# Fitting a minibinder to putative enoyl-CoA hydratase 1

An arginine sits on a loop of putative enoyl-CoA hydratase 1, from Actinomycetes, beside strands that mix charged and small nonpolar side chains. That loop and those strands formed the target site for a 79-residue minibinder.

Target sequence: MPLTVHGIPEILALGGRDLGHSDWKEVTQELIDAYAHVSGDHQWIHTDVARAADGPYGRTIAHGYMVLSWGIPMFGELLQVTGVGRALNYGTNRVRYPAPVPVGNRVRLHASVGEVKEVAGGGVQMTRAFTFELEGSRKPACVAESLTHFYP

Starting binder: QLTAAERSRLRRDRFWERFDRFWERVEEREANGEENKEVEEEEDKEKKALMKAFPKLLAQDDEEDEEEDDDDDDFFFLF

The two are predicted to dock like this:
Amino acid sequence: MPLTVHGIPEILALGGRDLGHSDWKEVTQELIDAYAHVSGDHQWIHTDVARAADGPYGRTIAHGYMVLSWGIPMFGELLQVTGVGRALNYGTNRVRYPAPVPVGNRVRLHASVGEVKEVAGGGVQMTRAFTFELEGSRKPACVAESLTHFYP
Amino acid sequence: QLTAAERSRLRRDRFWERFDRFWERVEEREANGEENKEVEEEEDKEKKALMKAFPKLLAQDDEEDEEEDDDDDDFFFLF
Repeated sequence: MPLTVHGIPEILALGGRDLGHSDWKEVTQELIDAYAHVSGDHQWIHTDVARAADGPYGRTIAHGYMVLSWGIPMFGELLQVTGVGRALNYGTNRVRYPAPVPVGNRVRLHASVGEVKEVAGGGVQMTRAFTFELEGSRKPACVAESLTHFYP
Repeated sequence: QLTAAERSRLRRDRFWERFDRFWERVEEREANGEENKEVEEEEDKEKKALMKAFPKLLAQDDEEDEEEDDDDDDFFFLF
């Protein structure tokens, strides 16, 4: 069950907390194709199954940004925030994608809460350490510094 | 003397430089077909240390304490 916190004061107390990891999520071609459609990134390494089978990875691979975007629902498996009016993706700092993620493989998020500080408007900024693990791989799929804001 | 914000930025820059060099080295070894169980075990130890350092890096406060902010970069003993 996720950790649950209520309101700005409890969020401020989370600094440094290791939240563990989400469940595994399978990367399917249907998901990749949907992301290609939404993003407009139709490069053959993602969407052309026949060509990718002869390519450097032997299969299609996920968009790196798709994997990063899954940090939102996967983080929700680890931390539920109540007692706020809205939550916003404020930004990311550094992001790296050490390994491609072939279709059929699974990824999961390991997350911890970094610095939490007050910002204007009565809100808080939470920095998050995201590591997306790739099942069966020594290399992570993605490592990212995430910044989110919570407002009453 | 560096501000707290500048010291924090430098710690993050150093971490990501070590992160990039580590994975470049692993990738180069694998691309050259150099498979060795003992080397991979040492790489796994280095990877583990690197990935443990990442959340600690981000949990550090950006406090302004110029006299006491003798930033200890020792947690980047990798490479």

Every structure and binding change here was computed by a predictive model, and none was measured.

At the start, the arginine, target R138, formed salt bridges with binder E30 in helix 1 and with E43 and D44 in helix 2. The binder's W16, F19, F54 and L58 lay against the target's strands. Each trial made replacements in the parent sequence, meaning the best binder so far.

## Trial 1: W23→F + E27→N

In helix 1, W23 rested against target P98, R138, K139 and P140, while E27 only grazed K139. Relative to the parent sequence, predicted binding improved, and both replacements were carried forward.

F23 kept those neighbours except R138, and N27 hydrogen-bonded to target K139. The smaller ring may suit the proline surface, or the new bond may have helped.

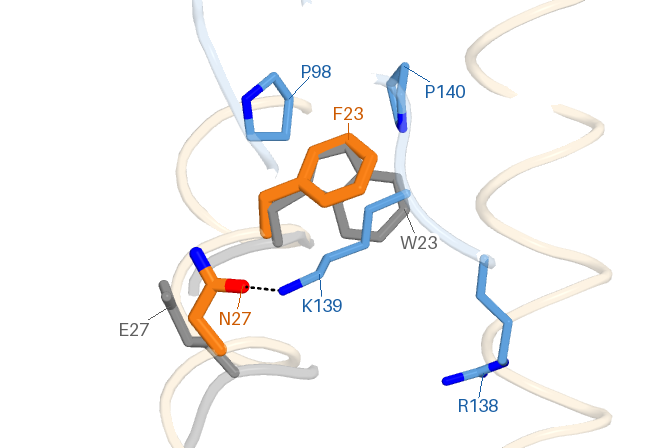
W23→F + E27→N by target P98, R138, K139 and P140, with old side chains gray, new ones orange and target residues blue. In every panel, a dashed line is a polar contact in that particular model; the description keeps to bonds found in a majority of the models.

## Trial 2: K47→Y + F76→L

K47, in helix 2, hydrogen-bonded to the backbone of target R138, while loop residue F76 had no lasting contact. With these replacements, the binder was predicted to bind about as tightly, so the parent sequence stayed.

Y47 leaned on target P140 instead, perhaps an even trade of a hydrogen bond for ring packing.

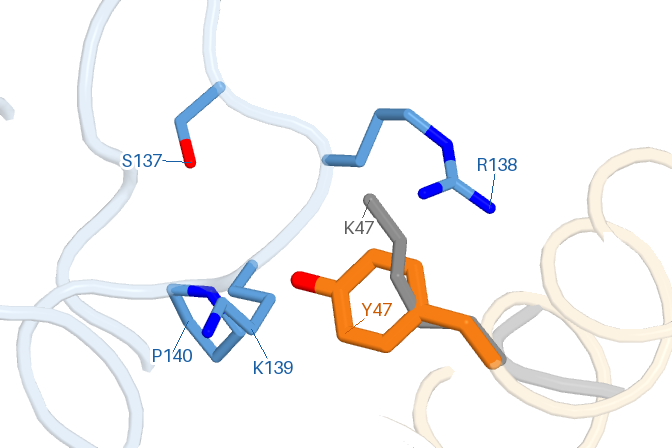
K47→Y beside target S137, R138, K139 and P140.

## Trial 3: W16→E + V26→Q + E40→W + L58→R

W16 lay across target R94, R96, V143 and E145, hydrogen-bonding to the last. V26 brushed target K139, E40 held R138, and L58 covered T127, A129 and E145. For this variant, predicted binding deteriorated sharply.

The model could not place the binder reliably. Putting charges at two large nonpolar positions is a plausible cause, though four simultaneous replacements obscure the blame.

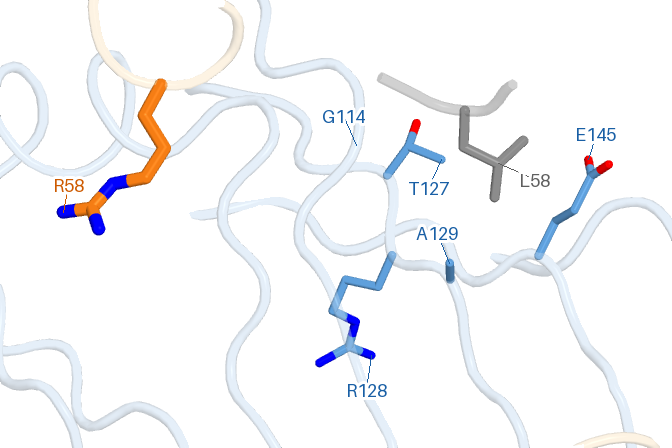
L58→R, overlaid on the parent's pose, near target T127, A129 and E145.

## Trial 4: F19→I + D20→E + E40→K + E43→I

In helix 1, F19 sat against target R96, P98 and V143, and D20 paired with R96. Binder E40 and E43 both engaged target R138. Compared with the parent sequence, modelled binding fell steeply.

No dependable docking emerged. Removing acids and adding a lysine beside an arginine may have hurt, as may losing the flat F19 ring.

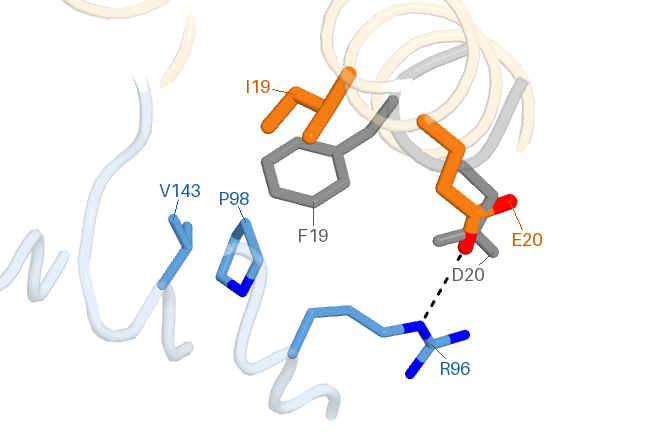
F19→I + D20→E with target R96, P98 and V143.

## Trial 5: D20→T + F54→Y

D20 formed a salt bridge with target R96, and F54, in helix 2, nestled against target A129, V143, A144 and E145. With this pair, the binder was expected to bind far less tightly.

Its position became uncertain. Threonine lacks aspartate's charge, and tyrosine brings a hydroxyl to a largely nonpolar patch, so either could be responsible.

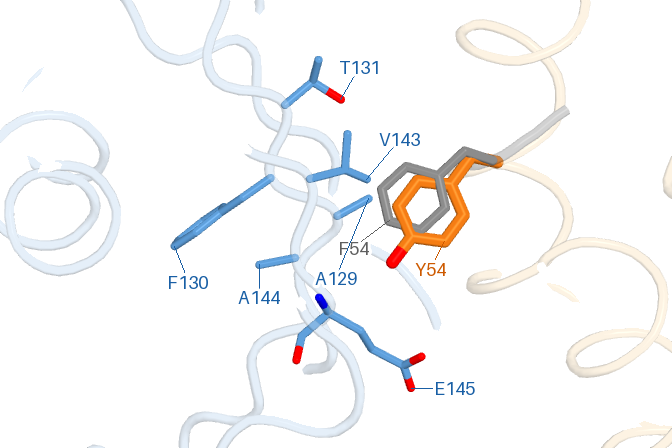
F54→Y among target A129, T131, V143, A144 and E145.

## Trial 6: D13→S + D20→E

The helix 1 aspartates D13 and D20 paired with target R94 and R96, respectively. For this variant, computed binding weakened.

S13 had no steady partner, while the longer E20 bridged both target arginines and lay against R96. Sharing an acid may be a poor substitute, or glutamate may fit position 20 less well.

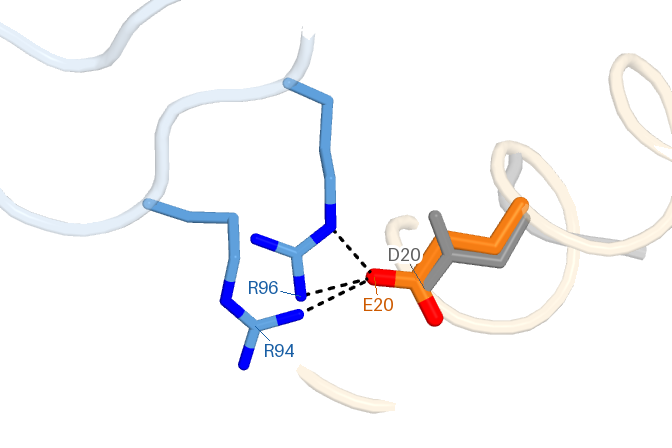
D20→E next to target R94 and R96.

## Trial 7: F19→Y + F23→Y + V26→T + D61→H

F19 and F23 both touched target P98, V26 skimmed target K139, and loop residue D61 sat near the like charge of target E115. Against the parent sequence, predicted binding dropped greatly.

Both tyrosines kept the old contacts, T26 made none, and H61 hydrogen-bonded to target E115. Binder M51 slipped off target V143. These contacts hardly explain such a loss, though partly burying the new hydroxyls could be costly.

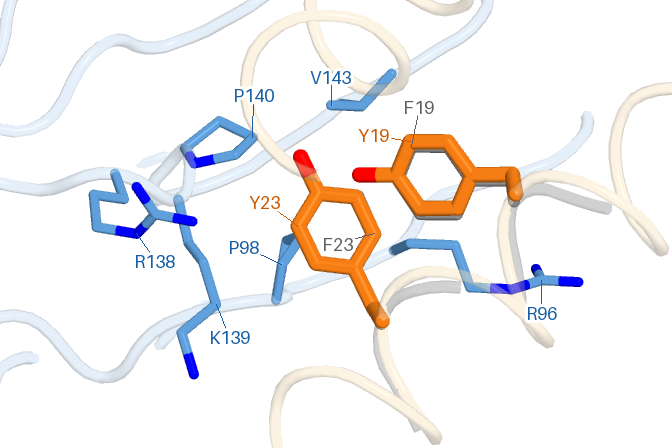
F19→Y + F23→Y against target R96, P98, K139, P140 and V143.

## Trial 8: W16→E + M51→F

W16 spanned target R94, R96, V143 and E145, and M51, in helix 2, also touched V143. With these replacements, the binder was predicted to hold on much more weakly.

No reliable complex formed, as in the earlier trial containing W16→E. An acid might seem suited to arginines, but it probably cannot replace tryptophan's broad face, and it may repel target E145.

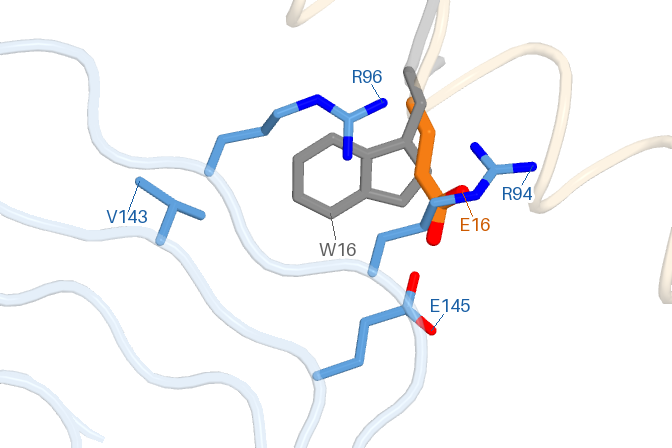
W16→E, overlaid on the parent's pose, with target R94, R96, V143 and E145.

## Trial 9: F23→W + N27→I + M51→F + P55→I

F23 lay on target P98, K139 and P140, and N27 bonded to K139. M51 touched target V143, while P55 just reached S112 and A129. For this variant, expected binding declined.

W23 regained target R138, F51 shifted to H110, and I55 met S112. However, I27 could not keep the hydrogen bond, and binder F54 lost target A144. The added bulk apparently did not repay what was given up.

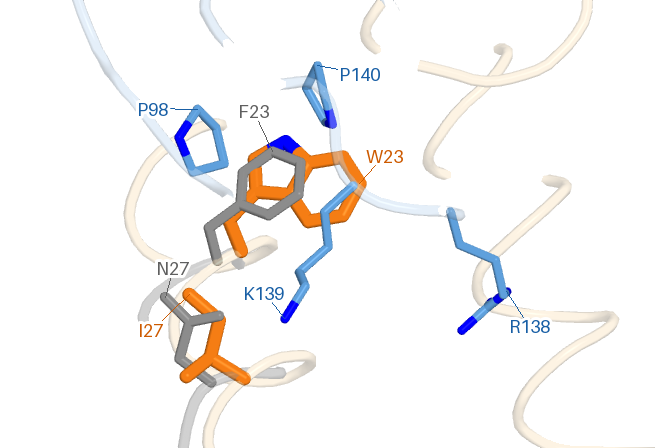
F23→W + N27→I near target P98, R138, K139 and P140.

## Trial 10: D13→E + E40→A + E43→V + K47→Y

D13 paired with target R94, while E40, E43 and K47 all gripped target R138. Relative to the parent sequence, modelled binding deteriorated.

E13 kept the salt bridge, but A40 and V43 scarcely reached target R138. Y47 moved to target P140, and M51 left V143. Since K47→Y had seemed harmless earlier, losing the acids around the arginine is the likelier cause.

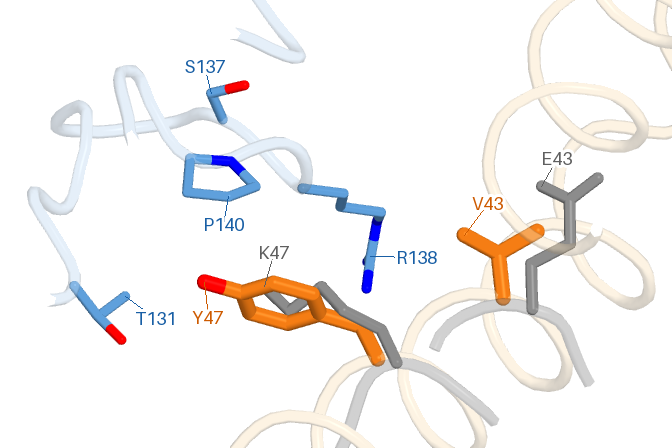
K47→Y + E43→V with target T131, S137, R138 and P140.

## Trial 11: E43→Q + L58→H

E43 made a salt bridge with target R138. L58 covered target T127, A129 and E145, and its backbone hydrogen-bonded to that of E115. With this pair, the binder was computed to bind far less tightly.

Q43 kept only a hydrogen bond to the arginine. H58 retained the backbone bond, touched target G114 and bonded to E145, but left A129. Polar bonds seemingly could not replace the lost charge, the nonpolar fit, or both.

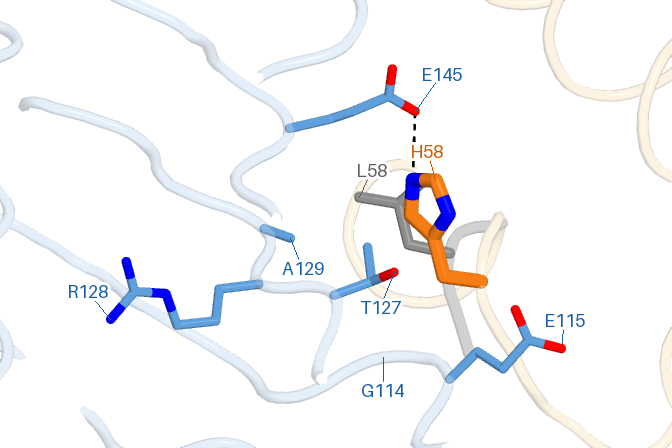
L58→H amid target G114, E115, T127, A129 and E145.

## Trial 12: F23→H + E30→P

F23 rested on target P98, K139 and P140, while E30 bridged target R138 and K139. For this variant, predicted binding worsened severely.

The model found no trustworthy arrangement. Proline removes the charge and may distort helix 1, and histidine offers the target's prolines a more polar ring.

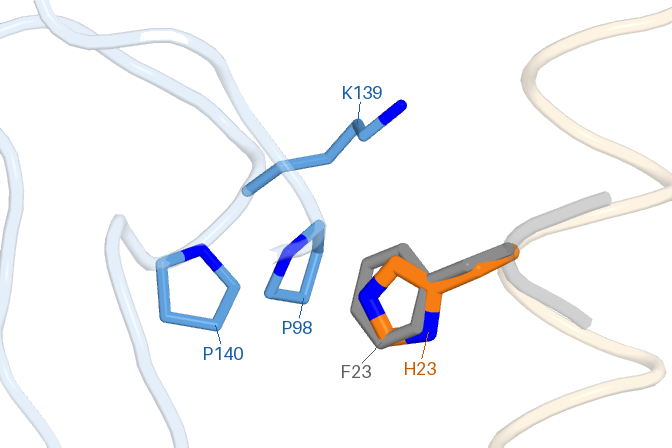
F23→H beside target P98, K139 and P140.

## Trial 13: N27→D + E43→D + K47→E + L58→I

N27 bonded to target K139, E43 and K47 engaged target R138, and L58 sat over target T127, A129 and E145. Compared with the parent sequence, computed binding was much weaker.

D27 gained a salt bridge to target K139, and I58 kept leucine's partners. At target R138, however, D43 lost the salt bridge, E47 lost the hydrogen bond, and E40 no longer packed closely. Reach and placement may matter more there than total negative charge.

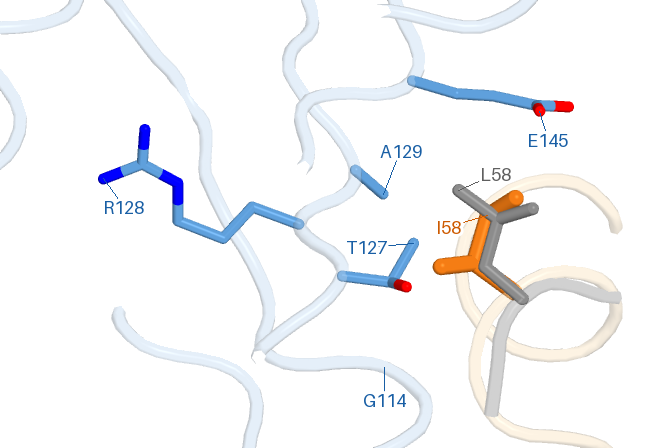
L58→I over target G114, T127, A129 and E145.

## Trial 14: W16→Y + F23→W + E40→Q + A59→R

W16 covered target R94, R96, V143 and E145, F23 lay by target P98 and P140, and E40 held R138. A59 lightly touched target G16 and V113 through E115. With these replacements, the binder was expected to bind much less tightly.

Y16 still bonded to target E145 but lost V143. W23 and Q40 preserved the earlier contacts, R59 stayed peripheral, and binder Q60 met target E115. The smaller ring at 16 or the missing charge at 40 could explain the drop.

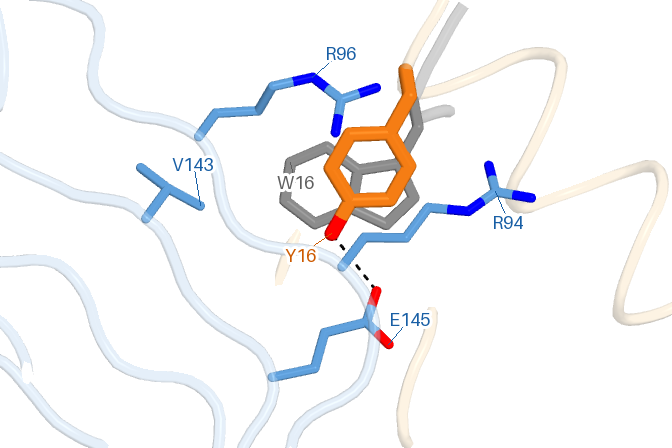
W16→Y against target R94, R96, V143 and E145.

## Trial 15: K37→E + K47→Y + P55→R + L57→V

In helix 2, K37 and L57 had no stable contacts, K47 bonded to the backbone of target R138, and P55 grazed target S112 and A129. For this variant, predicted binding improved, and all four replacements entered the parent sequence.

R55 formed a salt bridge with target D18 and lay along H110 and S112. Y47 settled on target P140, while E37 and V57 found no steady partners. Binder M51 lost target V143, F54 lost A144, and D61 was no longer near E115. Trading a helix-straining proline for a long, charged side chain is the likeliest benefit, although no trial isolated it.

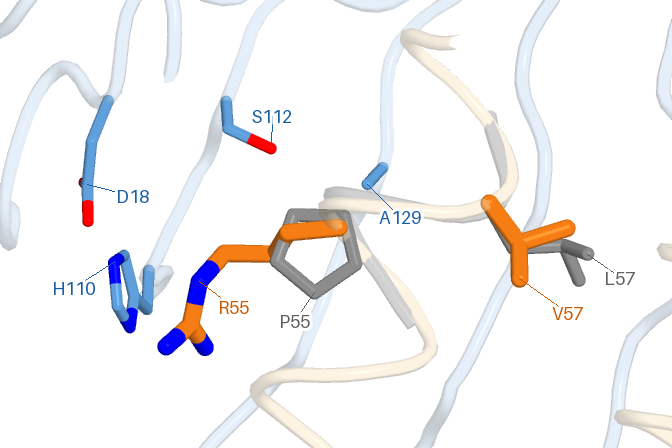
P55→R + L57→V with target D18, H110, S112 and A129.

## Trial 16: D13→E + L50→M

D13 paired with target R94, while L50, in helix 2, made no regular contact. Relative to the new parent sequence, modelled binding was essentially unchanged, and neither replacement was kept.

Neither new side chain held the target, though binder M51 gained target T131 and V143. The bridge to R94 may be dispensable, or that packing may have offset its loss.

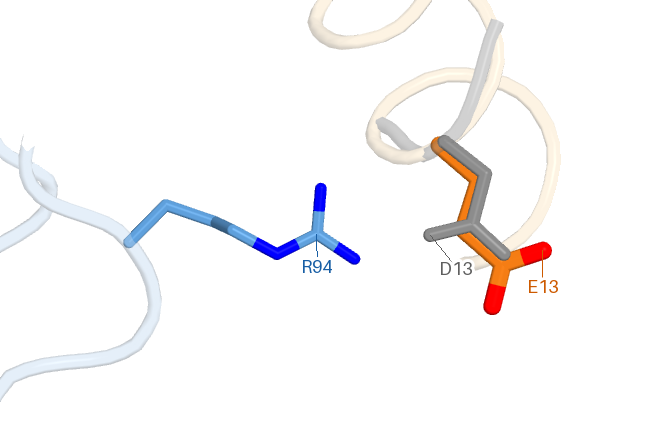
D13→E near target R94.

## Trial 17: D20→E + D44→H + F54→V + L58→D

D20 and D44 paired with target R96 and R138, respectively, and F54 and L58 shared the surface around target A129 and E145. With this set, the binder was predicted to bind far more weakly.

It could not be docked with confidence. Shrinking F54 and placing an acid near target E115 and E145 may have undone the helix 2 packing, though the other replacements could also have contributed.

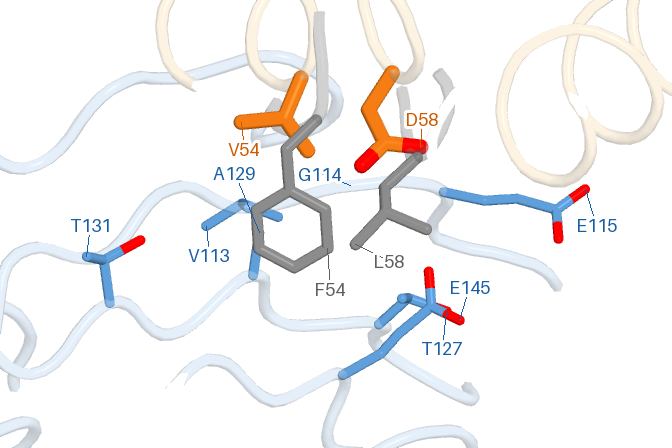
L58→D + F54→V by target E115, T127, A129, T131 and E145.

## Trial 18: D20→Y + R29→G + E30→D + L58→I

D20 paired with target R96, R29 sat near the like charge of target R138, and E30 bridged R138 and K139. L58 covered target T127, A129 and E145. For this variant, computed binding deteriorated greatly.

Y20 hydrogen-bonded and packed against target R96 without a salt bridge, G29 made no contact, and I58 traded target T127 for G114. D30 reached only target K139, while R138 also lost its bonds to binder E40 and D44. Any relief from removing R29 was probably outweighed by these losses.

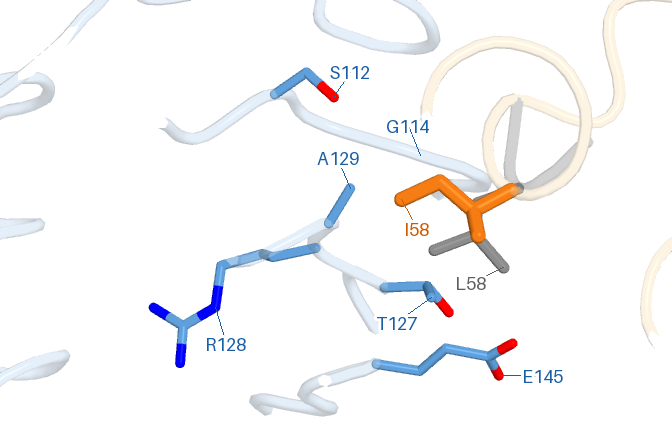
L58→I alongside target S112, G114, T127, A129 and E145.

## The resulting design

The best design came from trial 15, carrying W23→F + E27→N + K37→E + K47→Y + P55→R + L57→V. It was predicted to bind better than the start, with a confidently modelled interface.

Final binder: QLTAAERSRLRRDRFWERFDRFFERVNEREANGEENEEVEEEEDKEYKALMKAFRKVLAQDDEEDEEEDDDDDDFFFLF

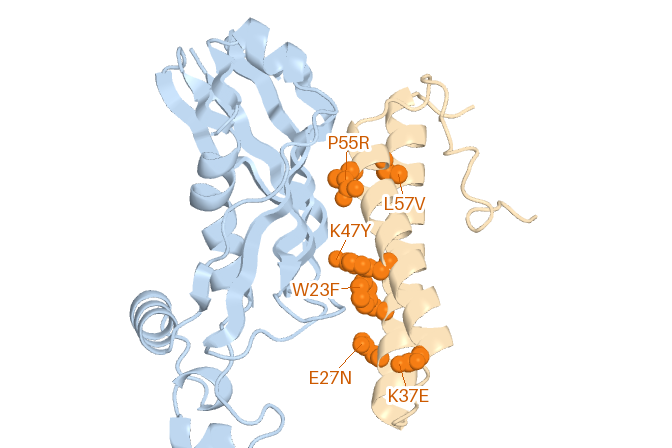
The whole final complex, with the target pale blue, the binder pale orange and side chains that differ from the start as orange spheres.

## What this target wants from a binder

The predictions favored large nonpolar side chains across the target's strands: tryptophan at binder position 16, phenylalanine at 19 and 54, and leucine at 58. Near target P98, K139 and P140, they preferred phenylalanine at 23 together with a hydrogen-bonding asparagine at 27.

Around that core, they favored well-placed opposite charges: binder D20 against target R96, and binder E30, E40, E43 and D44 around target R138. The best design also reached target D18 with an arginine at 55. Position 47 appeared to accept lysine or tyrosine, and the salt bridge from 13 seemed less essential.

Because replacements always came in groups, the cautions are inferences. The predictions argued against shrinking the core residues or making them more polar, even by a hydroxyl, and against neutralizing or shortening the acids around target R138.